Student: How does a small helical binder grip a surface where greasy side chains lie among charged ones? The target is a DRTGG domain-containing protein from unclassified Candidatus Aminicenantes.

Target sequence: MTLGEIRDILQCEVLTEGDDLSLDVQNVVASDGMSEILAFARSKELMITGLTNIQAVRTADIAGVSAIVFCRGKRPDARVVEFAKKKRVPIFVTRLVMFDICAILYNKGLKGVS

Starting minibinder: SQRQVEETEAEIRRLKANRELMLRLLSEHEAENPGDGMYRKMRRDFKAFMKRTIREAKERLARYRAQ

A model of the two together, with the target as the first chain:
């Protein structure tokens, strides 16, 4: 499914601009462990996390993720958003909890990375 | 079983390859951002994580081979 479809089904707020919402996403990594995300990185997986710090964006940039979805309505600070824009890492926020996000996306055919 | 052995061997190869790639990328980002100690911390934490993860996979492999 595309990033645009993911945004819509998860009812996301998009915090970045100029994102390629037509990008196809097949895999998801849902973790608060930054080393775990790096360990199982695949090109263009969707990253789901509850950590809104700048380290999450650094991890996403290195891992080459398609976007970050912050769960539970957790909004990163303006400094983190600006860093993500500089690195061209799309950032979405949803009010949903991590389990519900994973369940919705799994039902749409997305897979984990392990 | 032989299938479990082969799958675990493939897992270890993927983990080692991904470790090499990510360590290189982390070192490149550290070099591009001198004075930012966070990339060094990320590399240290990632190295430790991968050491544990690969060790655990090797332990599983040894158990499957003993069956």
């Amino acid at each position: 499914m595309t990033l645009g479809e993911i945004r819509d089904i998860l009812q996301c707020e998009v915090l970045t601009e100029g994102d390629d919402l037509s990008l196809d996403v097949q895999n998801v990594v849902a973790s608060d462990g930054m080393s775990e995300i790096l360990a199982f990185a695949r090109s263009k997986e969707l990253m789901i996390t509850g950590l809104t710090n700048i380290q999450a964006v650094r991890t996403a940039d290195i891992a080459g993720v398609s976007a970050i979805v912050f769960c539970r309505g957790k909004r990163p600070d303006a400094r983190v958003v600006e860093f993500a824009k500089k690195k061209r890492v799309p950032i979405f926020v949803t009010r949903l909890v991590m389990f519900d996000i994973c369940a919705i996306l799994y039902n749409k055919g997305l897979k984990g990375v392990s | 079983s032989q299938r479990q052995v082969e799958e675990t061997e493939a897992e270890i190869r993927r983990l080692k390859a991904n470790r090499e790639l990510m360590l290189r990328l982390l070192s490149e980002h550290e070099a591009e951002n001198p004075g930012d100690g966070m990339y060094r911390k990320m590399r240290r934490d990632f190295k430790a994580f991968m050491k544990r993860t690969i060790r655990e996979a090797k332990e599983r492999l040894a158990r499957y081979r003993a069956q």

Tutor: It has to cover nonpolar patches without stranding polar groups away from water. The structures and binding changes here all come from computation, and none is confirmed by measurement.

Student: What happens with glycine in place of Phe46, in the binder's second helix?

Tutor: Predicted binding is weaker. The ring lies against target Ser35, Leu38 and Ala39, whereas glycine only grazes Ser35. Lost packing probably matters, and glycine can also loosen a helix.

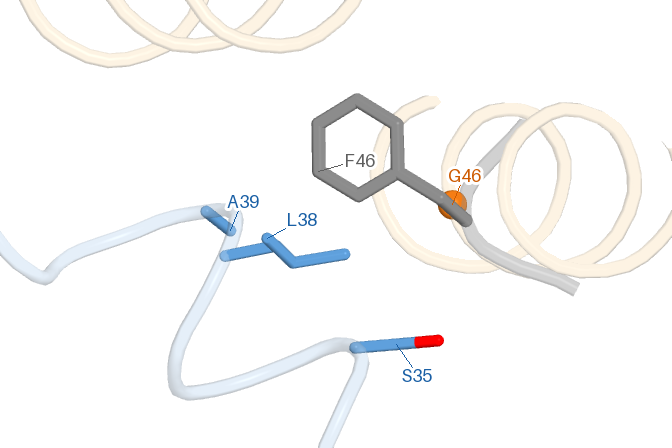
Glycine (orange) in place of Phe46 (gray), by target Ser35, Leu38 and Ala39 (blue). Dashes in these pictures mark polar contacts in a single prediction; the text counts only contacts that most of the models share.

Student: And aspartate in place of Met38, earlier in that helix?

Tutor: Predicted binding is about the same. Aspartate keeps methionine's contacts with target Gln55 and Arg58 and adds a salt bridge to Arg58. The cost of shedding water may cancel that gain.

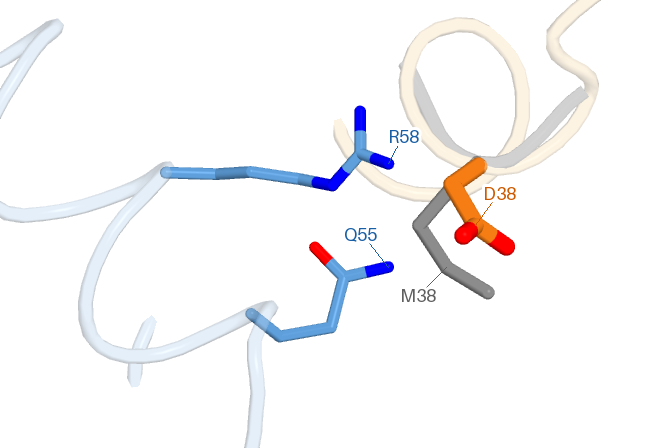
Aspartate in place of Met38, near target Gln55 and Arg58.

Student: In the first helix, what about aspartate in place of Asn18 and tyrosine in place of Leu25?

Tutor: The pair is predicted to diminish binding sharply. Asn18 hydrogen-bonds to the backbone of target Leu38 and Ala39, and Leu25 touches target Ile62. Aspartate cannot donate such bonds, but without a reliable pose, that explanation is tentative.

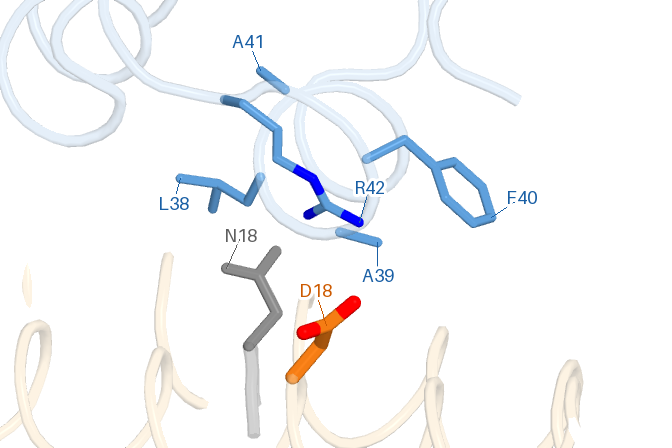
Aspartate in place of Asn18, near target Leu38, Ala39 and Phe40.

Student: Suppose that helix has arginine in place of Asn18 and isoleucine in place of Met22?

Tutor: This design is predicted to bind far better and becomes the current lead. Arginine hydrogen-bonds to the backbone of target Leu38 and Ala41 and rests on Ala39, while isoleucine keeps methionine's contact with target Leu38. Arginine's reach and multiple donors plausibly suit backbone carbonyls, though either mutation could be responsible.

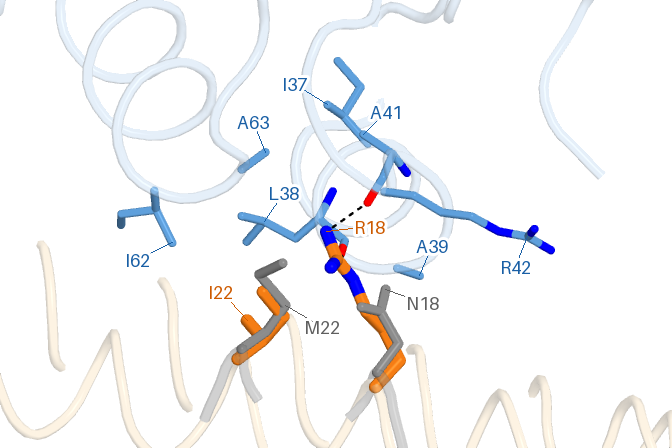
Arginine in place of Asn18 and isoleucine in place of Met22, near target Leu38, Ala39 and Ala41.

Student: How about glutamine in place of Met38 and valine in place of Phe49, both in the second helix?

Tutor: Predicted binding is much weaker. Glutamine adds a hydrogen bond to target Gln55. However, Phe49 spans target Ser35, Glu36, Ala39 and Phe40, and valine reaches only Ser35, making it the likelier cause.

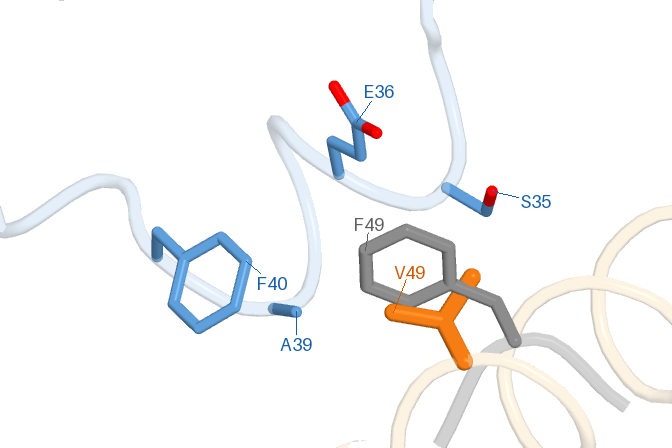
Valine in place of Phe49, near target Ser35, Glu36, Ala39 and Phe40.

Student: Take serine in place of Leu15, asparagine in place of Arg18, glutamate in place of Leu25 and tyrosine in place of Phe46.

Tutor: That design is predicted to bind worse. Serine gives up leucine's contact with target Phe40, asparagine misses the target's Ala41 backbone, glutamate only brushes target Ile62, and tyrosine loses target Ser35. These losses cannot be weighed separately.

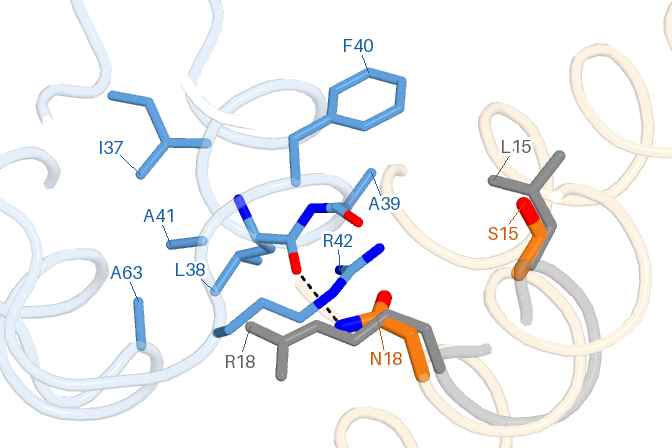
Asparagine in place of Arg18 and serine in place of Leu15, near target Leu38, Phe40 and Ala41.

Student: What does glutamine in place of Met38 do alone?

Tutor: It leaves predicted binding essentially unchanged, despite hydrogen-bonding to target Gln55 and touching Arg58. That points to valine at binder position 49 as the source of the earlier pair's large drop.

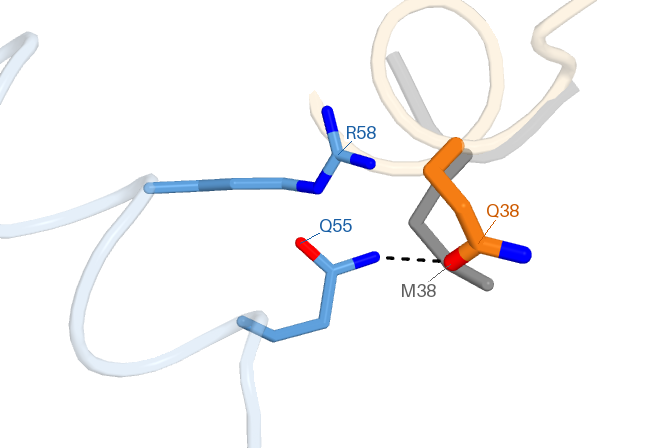
Glutamine in place of Met38, near target Gln55 and Arg58.

Student: And serine in place of His29, late in the first helix, with serine in place of Phe49?

Tutor: Together they are predicted to diminish binding greatly. Histidine and serine both make only glancing contact with target Ile62. At binder position 49, serine abandons nearly the whole patch the ring covers, which probably matters more.

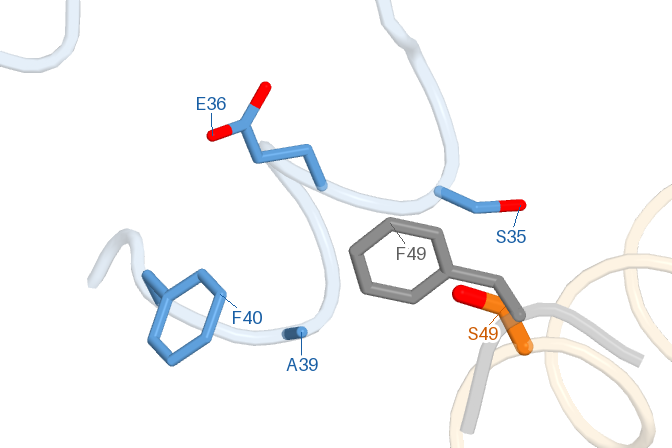
Serine in place of Phe49, near target Ser35, Glu36, Ala39 and Phe40.

Student: What if serine in place of His29 comes with isoleucine in place of Phe49?

Tutor: Again, predicted binding is far weaker. Isoleucine reaches the same target residues as the ring, but binder Leu15 loses target Phe40, and binder Arg18 loses its packing against target Ala39. A branched side chain may fit differently from a flat ring, although the serine could contribute.

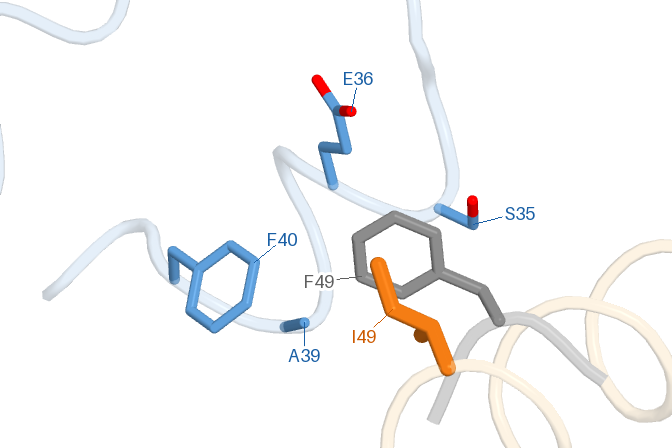
Isoleucine in place of Phe49, near target Ser35, Glu36, Ala39 and Phe40.

Student: Consider glutamate in place of Ile22, plus glutamate in place of Asp36 in the binder's loop.

Tutor: The design is predicted to bind much worse. Position 22 still meets target Leu38, and the loop keeps its salt bridge to target Arg58, so contacts alone don't explain it. Pressing a charge against leucine is a plausible cost.

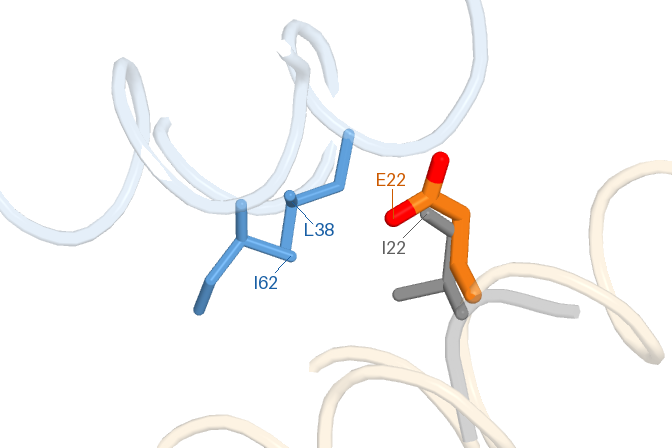
Glutamate in place of Ile22, near target Leu38 and Ile62.

Student: How does isoleucine in place of Phe46 fare?

Tutor: It is predicted to diminish binding substantially. Packing on target Ser35 and Ala39 survives, but the contact with target Leu38 and a backbone hydrogen bond to Ser35 disappear. Being hydrophobic is apparently not enough here.

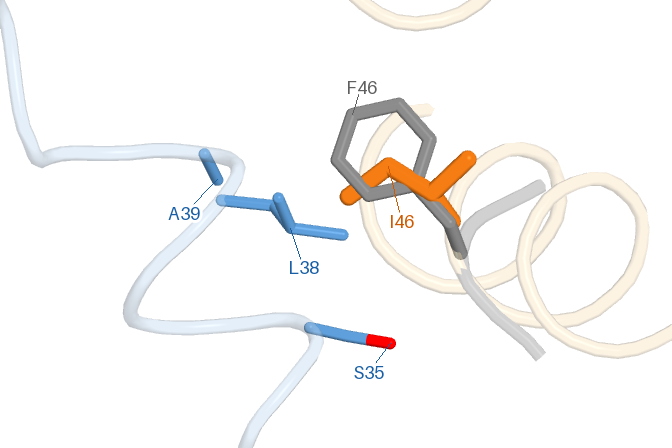
Isoleucine in place of Phe46, near target Ser35, Leu38 and Ala39.

Student: And leucine in place of Met38?

Tutor: This mutation is predicted to boost binding and joins the current lead. Leucine touches target Arg58 as well as Gln55. Glutamine does too, without benefit, so the advantage may lie in leucine's nonpolar shape and its liking for helices.

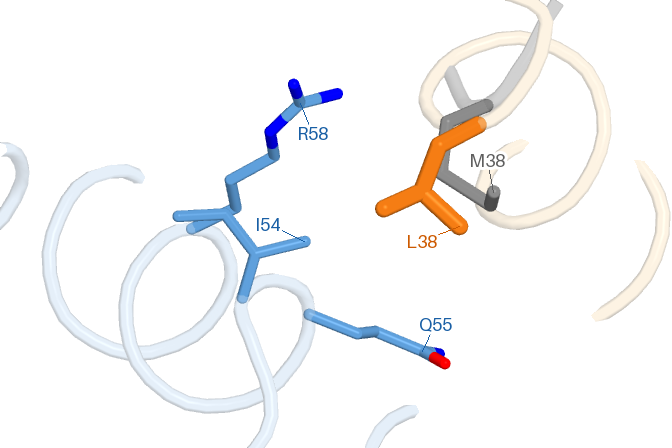
Leucine in place of Met38, near target Ile54, Gln55 and Arg58.

Student: What about tyrosine in place of Ile22, phenylalanine in place of Leu25, glutamate in place of Asp36 and alanine in place of Leu38?

Tutor: Predicted binding is much weaker. Tyrosine adds a contact with target Ile62, but phenylalanine loses one, and alanine no longer reaches target Gln55. The loop's salt bridge persists. The rings may fit poorly, though no mutation is isolated.

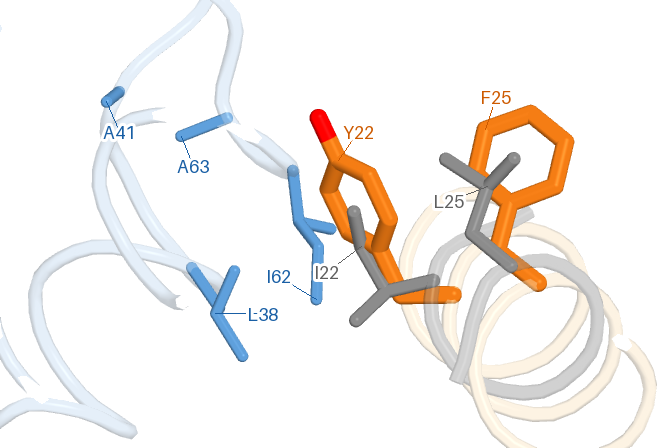
Tyrosine in place of Ile22 and phenylalanine in place of Leu25, near target Leu38 and Ile62.

Student: Now take proline in place of Arg18, phenylalanine in place of Leu26, tyrosine in place of Leu38 and glutamate in place of Tyr39.

Tutor: This combination is predicted to bind far worse, and no dependable pose emerges. Proline lacks arginine's donors and probably strains the first helix. In the current lead, binder Leu26 and Tyr39 both meet target Ile62, so that packing may suffer too.

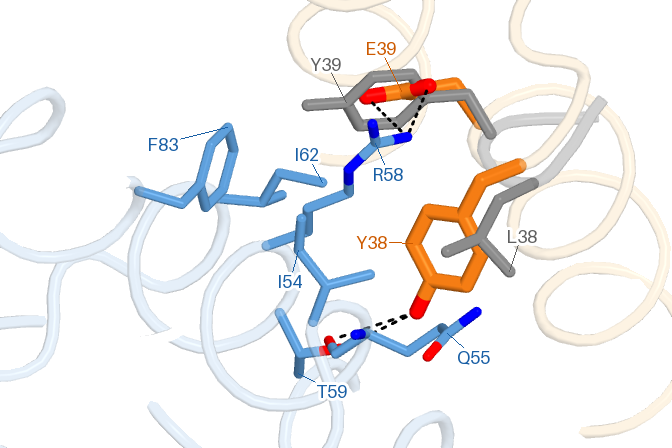
Tyrosine in place of Leu38 and glutamate in place of Tyr39, near target Gln55, Arg58 and Ile62.

Student: Where the first helix meets the loop, what about methionine in place of Leu26, leucine in place of His29, phenylalanine in place of Glu30 and aspartate in place of Asn33?

Tutor: Predicted binding is stronger, and all four enter the current lead. Methionine stays on target Ile62, and leucine settles against target Asp61 and Ile62, which histidine only skims. Positions 30 and 33 gain steady contacts: phenylalanine lies on target Arg58, while aspartate makes a backbone hydrogen bond to Arg58, touches target Phe83 and forms salt bridges with target Lys86 and Lys87. The wider interface probably helps, but credit stays with the group.

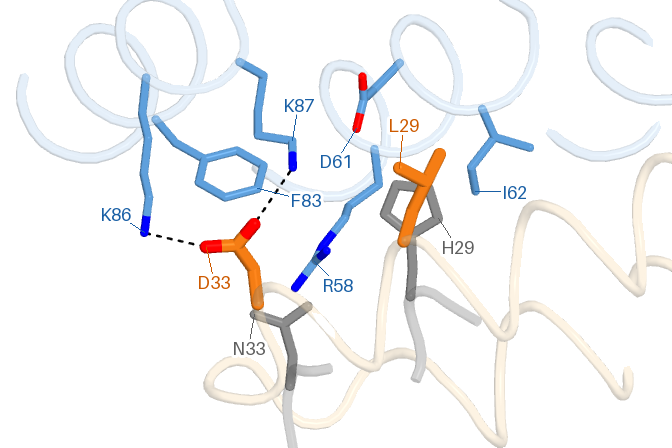
Aspartate in place of Asn33 and leucine in place of His29, near target Ile62, Lys86 and Lys87, with the old binder overlaid on the new pose.

Student: What does asparagine in place of Phe49 do?

Tutor: By itself it is predicted to diminish binding severely, leaving no trustworthy pose. A small polar amide presumably cannot replace the ring against target Ala39 and Phe40.

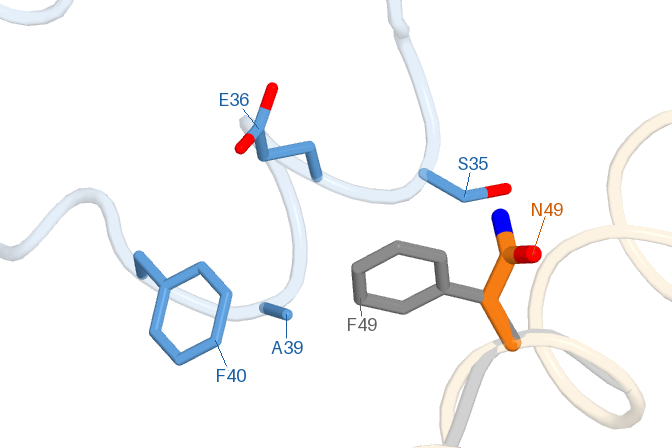
Asparagine in place of Phe49, overlaid on the earlier design's pose by target Ala39 and Phe40.

Student: And lysine in place of Arg18, tyrosine in place of Leu25, leucine in place of Phe30 and alanine in place of Asp45?

Tutor: The design is predicted to bind far worse. Lysine bonds to the target's Ala41 backbone but misses that of Leu38, and leucine loses target Arg58. Tyrosine gains packing on target Ile62, while position 45 remains peripheral. Binder Arg14 also approaches target Arg42, so repulsion may add to the losses.

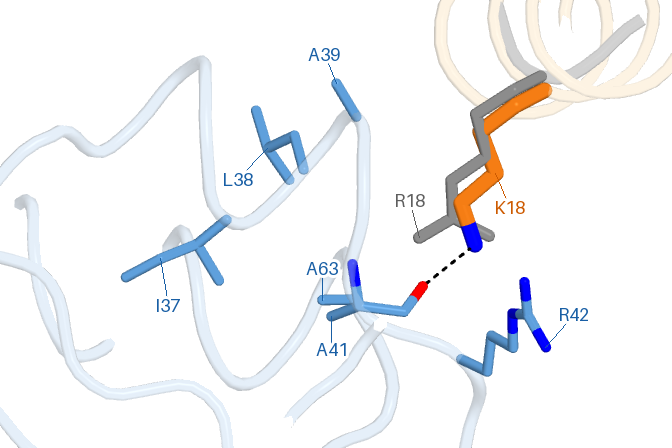
Lysine in place of Arg18, near target Leu38, Ala41 and Arg42.

Student: How about glutamine in place of Arg18, histidine in place of Phe30, leucine in place of Phe46 and leucine in place of Thr53?

Tutor: Predicted binding is far weaker. Glutamine preserves arginine's contacts, and the second helix's new Leu53 gains target Phe40. But histidine loses target Arg58, binder Leu46 loses target Ala39, and binder Phe49 loses target Phe40. Poorer aromatic packing is a plausible cause, though not an isolated one.

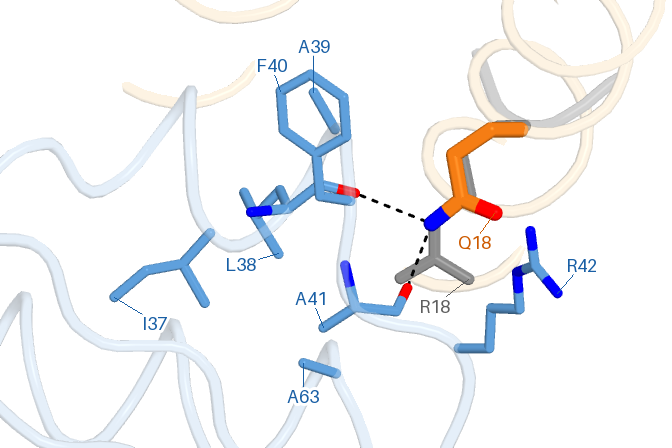
Glutamine in place of Arg18, near target Leu38, Ala39 and Ala41.

Student: Which design is best overall?

Tutor: The current lead, carrying Arg18, Ile22, Met26, Leu29, Phe30, Asp33 and Leu38. It is predicted to bind far better than the start, with a confidently modelled interface.

Final sequence: SQRQVEETEAEIRRLKARRELILRLMSELFAEDPGDGLYRKMRRDFKAFMKRTIREAKERLARYRAQ

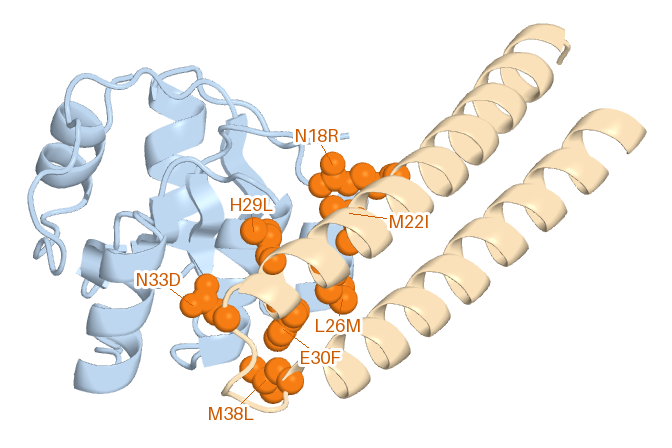
The final complex, with the target pale blue, the binder pale orange and side chains that differ from the start as orange spheres.

Student: So what does this target want from a binder?

Tutor: The predictions favor phenylalanine at binder positions 46 and 49, covering the target's stretch from Ser35 to Phe40, and leucine at binder position 38, beside target Gln55. Single mutations support those choices.

From grouped mutations, less certainly, they favor arginine at binder position 18 for the target's backbone, and nonpolar side chains at 15, 22, 26 and 29 along target Phe40, Leu38 and Ile62. They also favor phenylalanine at 30 against target Arg58, with aspartates at 33 and 36 facing the target's lysines and Arg58.

They argue against shrinking the rings at 46 and 49, putting acids at 18 or 22, or putting proline in the first helix. An extra salt bridge or hydrogen bond at binder position 38 brings no predicted gain.